The target is a STAS domain-containing protein from Gammaproteobacteria: MTIHLEEDGETCRLAIEGEMSIYEAADHKNGLFERLEGCREMVLDLSGVGELDSAGLQLLLMLKREAEAGGKRLQLVNHSQAVYAVLELLKMEQHFGDPMVIPAEWRTP

The starting design is an 83-residue minibinder: SEVEVEIKVSLRGKEKEFTVILGPDKEDYVEEMVKVLQEFFPPDSPNVKKFKEHLRVAWELDPDEAIKNAKSHIKLFLYKLEQ

The site is mostly helical. Target Asp53, Ser54 and Gln58 form a polar middle, flanked by hydrophobic patches around Ile22 and around Val86, Leu89 and Leu90, with further charges at Glu51 and Arg65. The binder's second helix covers the Ile22 side, while its third runs from target Arg65 past the leucines to Glu51.

All structures and outcomes here are computed, and none has been checked by experiment. Each round mutates the parent sequence, meaning the best design so far, and is compared with it.

The first round pairs K68R and Y79W in the third helix. Binder Lys68 has no consistent target contact, and Tyr79 rests on target Leu89. The modelled interface improves greatly, and both mutations enter the parent sequence. Trp79 covers target Ala85 as well as Leu89, while Arg68 lies against target Arg65 despite their like charges. The larger ring plausibly buries more hydrophobic surface, but neither mutation can be credited alone.

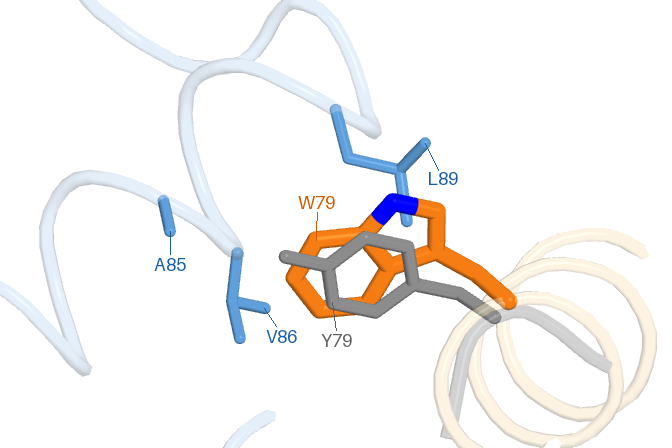
Y79W beside target Ala85, Val86 and Leu89, with the old side chain gray, the new one orange and target residues blue. In every panel, a dashed line is a polar contact in that particular model; only those that persist from model to model count as bonds in the text.

Next come E65W and R68F, in the same helix. Binder Glu65 touches target Gln58 and Met62 and forms a salt bridge with Arg65, which binder Arg68 also contacts. The pair ranks far worse. Trp65 spreads over target Gln58, Leu61, Met62 and Arg65, while Phe68 finds no lasting partner. The added packing may be a poor trade for the salt bridge, though either mutation could contribute.

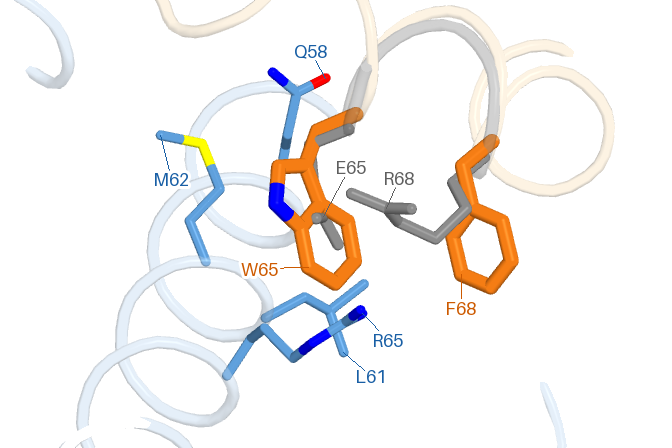
E65W and R68F with target Gln58, Leu61, Met62 and Arg65.

S72N alters a third-helix serine that sits against target Leu90. The variant scores about level with the parent sequence, which is retained. Asn72 additionally reaches target Leu57, showing that an extra contact need not bring a predicted gain.

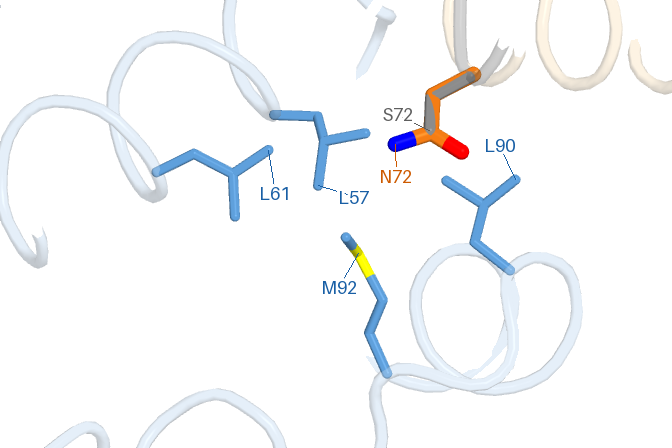
S72N among target Leu57, Leu61, Leu90 and Met92.

A66N replaces a third-helix alanine that only grazes target Gln58. This design underperforms in silico. Asn66 makes no stable target contact, and neighbouring binder Glu65 loses its packing against Gln58. A larger side chain may disturb how the helix sits.

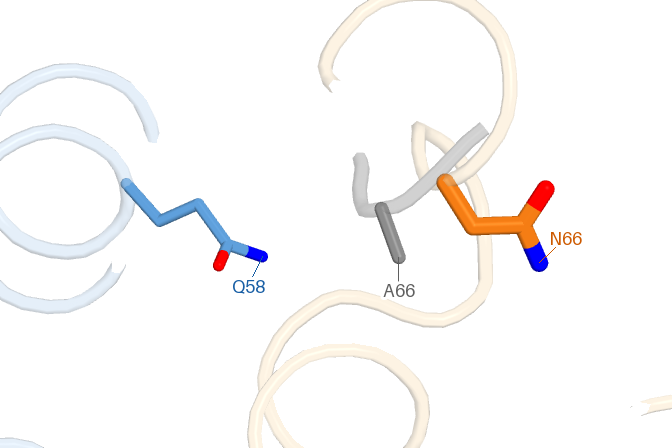
A66N near target Gln58.

With S72T, the serine against target Leu90 gains a methyl group. The ranking is essentially unchanged, so serine stays. Like asparagine, threonine touches both target Leu57 and Leu90, apparently without burying enough to matter.

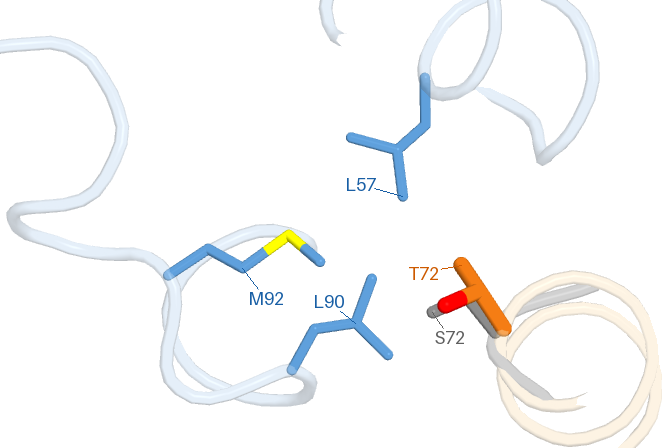
S72T with target Leu57, Leu90 and Met92.

The next round combines V57I and R68Q. Binder Val57, in the second helix, leans on target Ile22, and Arg68 on target Arg65. The result is expected to be a much weaker binder. Ile57 still meets only Ile22, Gln68 has no steady partner, and binder His54 switches its hydrogen bond from target Asp53 to Ser54. Crowding by isoleucine and loss of the arginine contact are both possible causes.

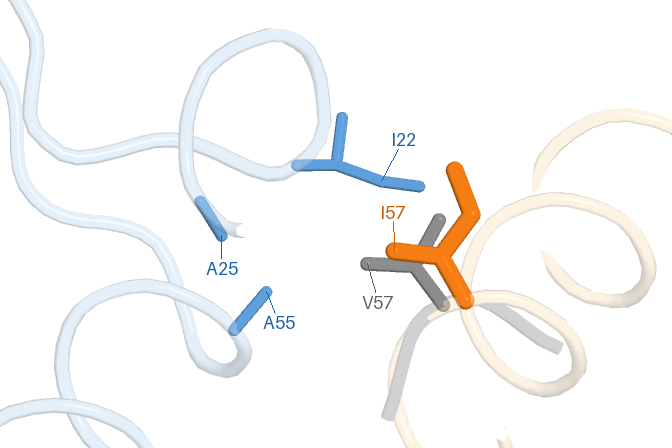
V57I beside target Ile22, Ala25 and Ala55.

L76A shortens a third-helix leucine that contacts target Asp53, Ser54 and Val86. It scores below the parent sequence. Ala76 merely brushes target Ser54, Leu89 and Leu90, suggesting that this position needs enough bulk to reach the target surface.

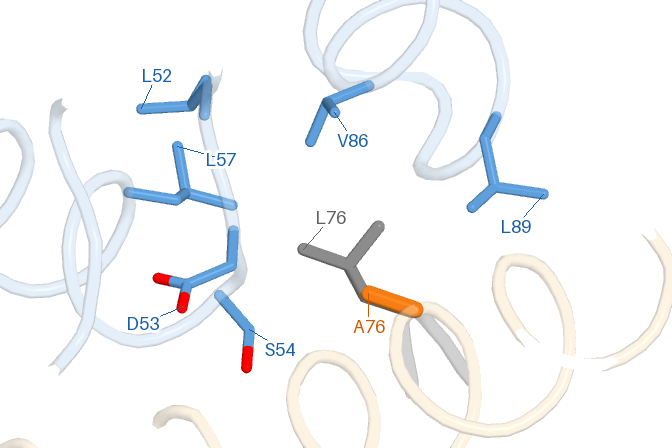
L76A amid target Leu52, Asp53, Ser54, Leu57, Val86 and Leu89.

In the second helix, H54F replaces a histidine that touches target Ile22 and Asp53 and hydrogen-bonds to the latter. The modelled interface deteriorates. Phe54 keeps both packing partners but cannot form the hydrogen bond, so a nonpolar ring probably suits the neighbouring carboxylate less well.

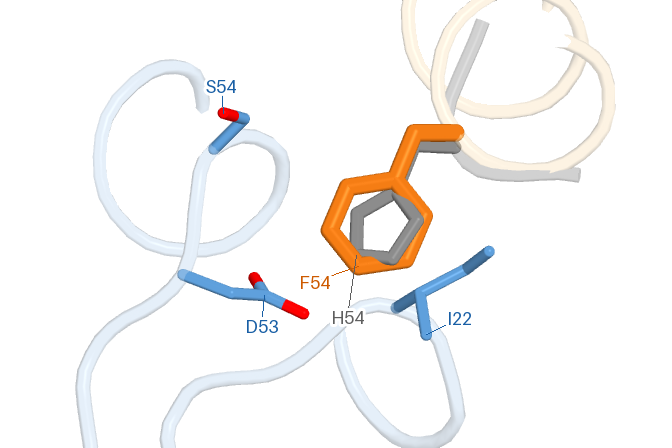
H54F with target Ile22, Asp53 and Ser54.

H73F makes the same exchange in the third helix, where His73 lies against target Ser54 and Gln58 and hydrogen-bonds to Gln58. The design ranks about the same and is not adopted. Phe73 preserves the packing without the bond, while the backbone of binder Asp62 gains a hydrogen bond to Gln58, which may compensate.

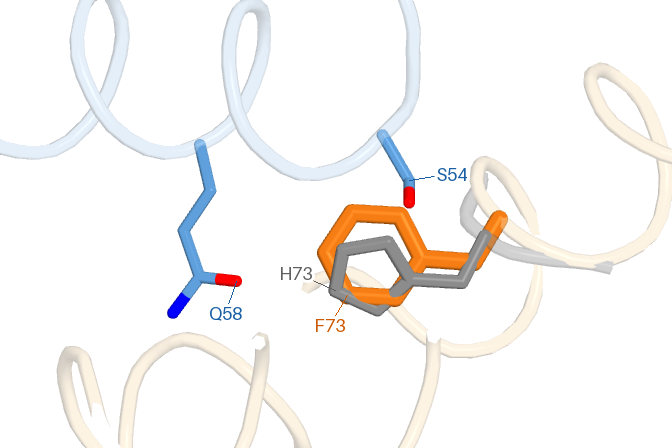
H73F beside target Ser54 and Gln58.

A58V enlarges a second-helix alanine whose only contact is a backbone hydrogen bond to target Gln58. It outperforms the parent sequence in silico and is carried forward. Val58 keeps that bond and nestles against target Ser54, Ala55 and Gln58, while the backbone of binder Ala66 also bonds to Gln58. The branched side chain seems to fill spare room and help seat both helices.

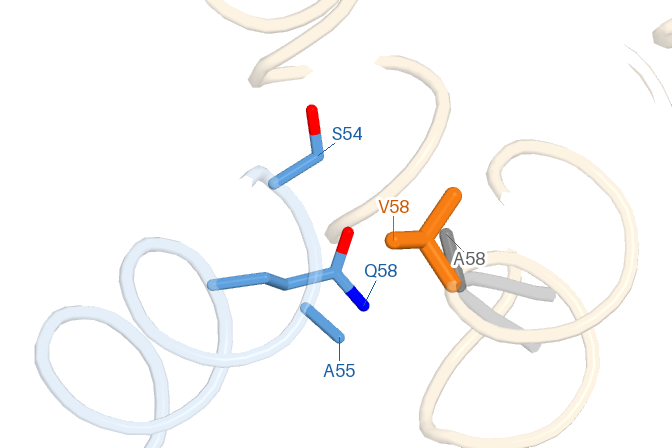
A58V with target Ser54, Ala55 and Gln58.

On this new parent sequence, E65R reverses the charge of the glutamate that touches target Gln58 and Met62 and pairs with target Arg65. The variant scores far below its parent. The binder's new arginine contacts target Gln58 and Arg65, placing two positive charges together. Repulsion in place of attraction is the likely cause, and a new salt bridge from binder Asp62 to target Arg65 does not make up for it.

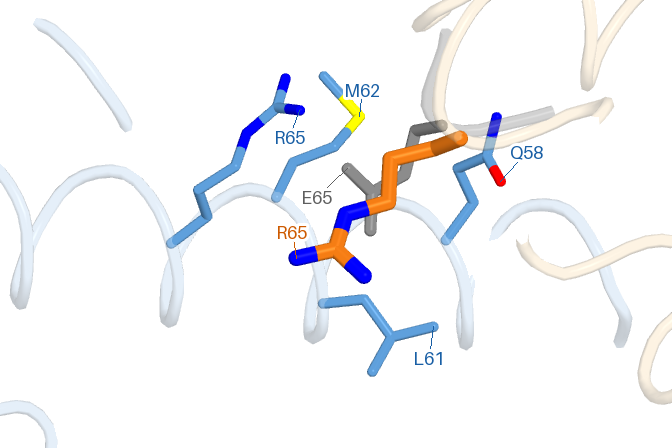
E65R facing target Gln58, Leu61, Met62 and Arg65.

E65L and N69D change that same salt-bridging glutamate and an asparagine one turn along, which lightly touches target Gln58 and Leu61. A weaker binder is expected. Leu65 meets target Leu61, Met62 and Arg65, and Asp69 settles against target Leu61. Losing the salt bridge could explain the result, as could placing a carboxylate beside a hydrophobic side chain.

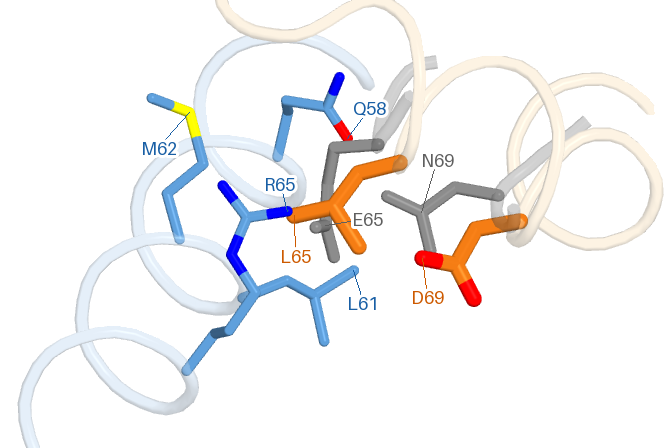
E65L and N69D with target Gln58, Leu61, Met62 and Arg65.

A66F puts an aromatic ring on the alanine whose backbone now bonds to target Gln58. The modelled interface deteriorates sharply. Phe66 hardly reaches Gln58, the backbone bond disappears, and binder Val58 loses contact with target Ser54. As with asparagine, the added bulk appears to prevent a close fit.

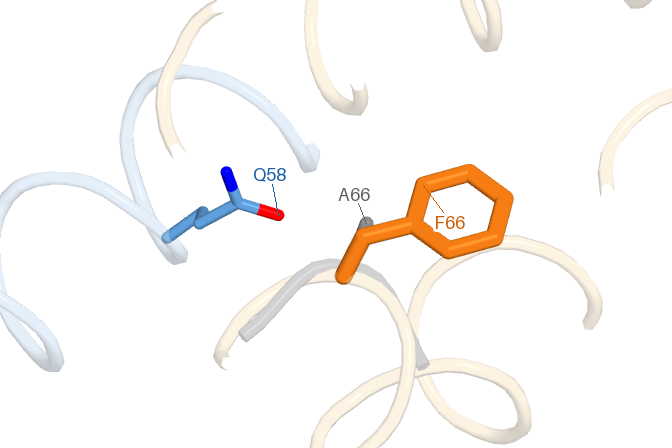
A66F near target Gln58.

L76W enlarges the leucine that currently contacts target Asp53, Leu57 and Val86. It performs on a par with the parent sequence in silico, and leucine remains. Trp76 lies against target Asp53, Ser54 and Val86. Taken with the alanine result, this suggests that a large hydrophobic side chain matters here more than its exact shape.

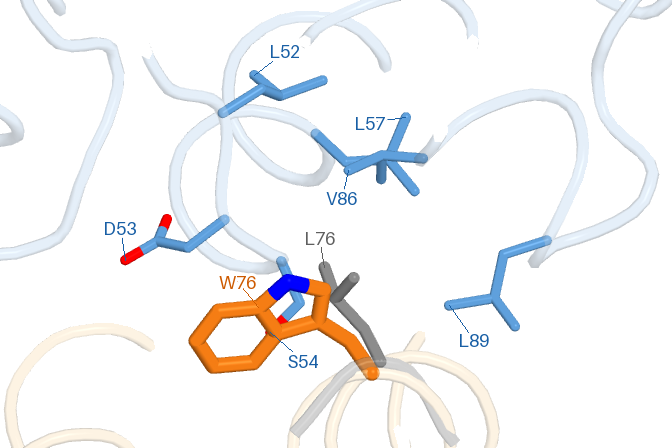
L76W amid target Leu52, Asp53, Ser54, Leu57, Val86 and Leu89.

Another round joins A66Y with R68Q. Binder Ala66 bonds through its backbone to target Gln58, and Arg68 rests on target Arg65. The combination ranks worse. Neither new residue holds a target contact, and binder positions 58 and 66 both lose their backbone bonds to Gln58. This fits a need for a small residue at 66, although the glutamine's share is not isolated.

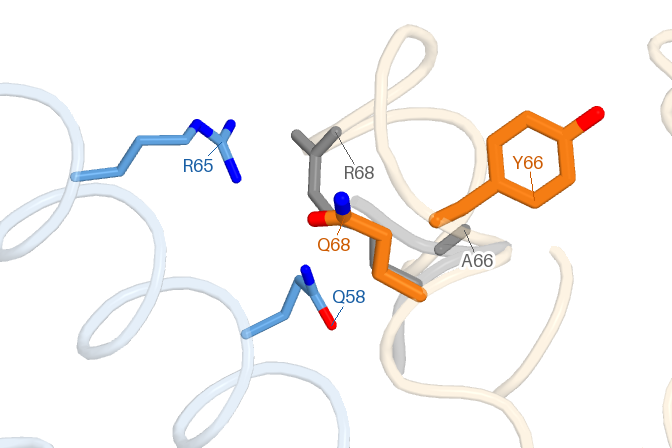
R68Q and A66Y with target Gln58 and Arg65.

R68Q is then paired with N69A, replacing the arginine against target Arg65 and the asparagine that skims target Gln58 and Leu61. Predicted binding is about unchanged, and neither mutation is kept. Here Gln68 hydrogen-bonds to target Arg65, while Ala69 just grazes target Leu61. Arginine at 68 therefore seems replaceable, at least in this combination.

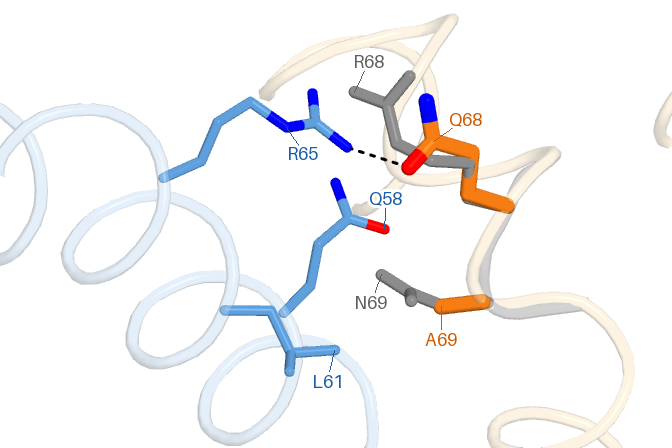
R68Q and N69A near target Gln58, Leu61 and Arg65.

H54D and R68N change the histidine that touches target Ile22 and bonds to Asp53, together with the arginine beside target Arg65. This variant underperforms in silico. Asp54 retains only the Ile22 contact, and Asn68 has no persistent partner. An aspartate would lose the hydrogen bond and could repel target Asp53, but the effects of the two mutations cannot be separated.

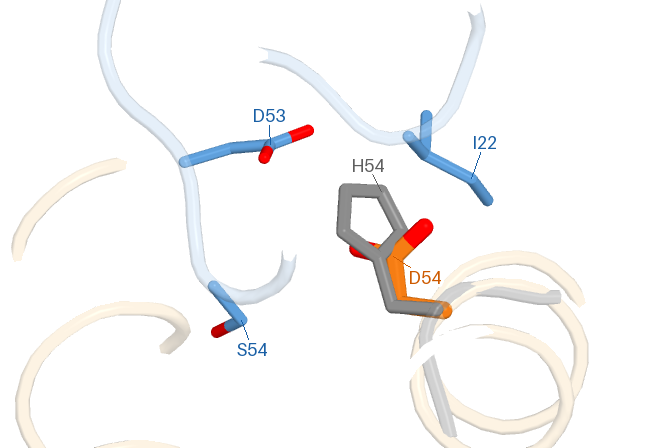
H54D with target Ile22, Asp53 and Ser54.

S72E introduces a charge at the serine next to target Leu90. It ranks alongside the parent sequence, which stays in place. Glu72 reaches target Met92 as well as Leu90. With asparagine and threonine also neutral, this position appears tolerant of varied polar side chains.

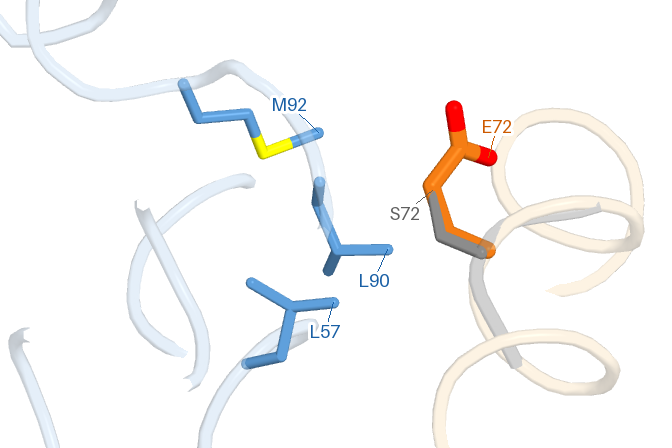
S72E beside target Leu57, Leu90 and Met92.

The best design overall carries A58V, K68R and Y79W, has a confidently predicted interface, and is expected to be a much stronger binder than the start: SEVEVEIKVSLRGKEKEFTVILGPDKEDYVEEMVKVLQEFFPPDSPNVKKFKEHLRVVWELDPDEAIRNAKSHIKLFLWKLEQ

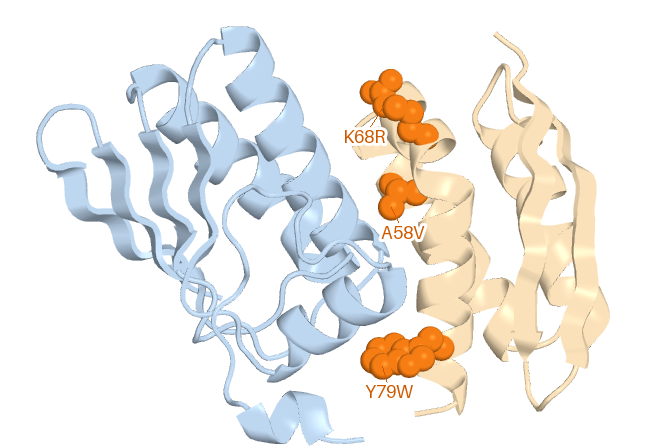
The final complex, with the target pale blue, the binder pale orange and the side chains from A58V, K68R and Y79W as orange spheres.

On the binder's second helix, the predictions favor histidine at 54, able to hydrogen-bond beside target Asp53, and a compact hydrophobic valine at 58, against target Ser54, Ala55 and Gln58. Binder Val57 covers target Ile22. Binder Leu61, which is never varied, spans target Ala25, Lys29, Ala55, Leu59 and Met62.

On the third helix, they favor glutamate at 65 opposite target Arg65, a small alanine at 66 near target Gln58, and a large hydrophobic residue at 76 against target Val86. Tryptophan at 79, over target Ala85 and Leu89, is favored together with arginine at 68, though their separate contributions are unknown. Position 73 accepts either histidine or phenylalanine, and 72 takes several polar residues. Binder Lys75 and Lys80, also untested, bond to the target backbone at Leu89 and Leu52 respectively, and Lys80 pairs with target Glu51.

The predictions argue against enlarging position 66, trimming 76 to alanine, placing phenylalanine at 54, or giving up the negative charge at 65, especially for a positive one.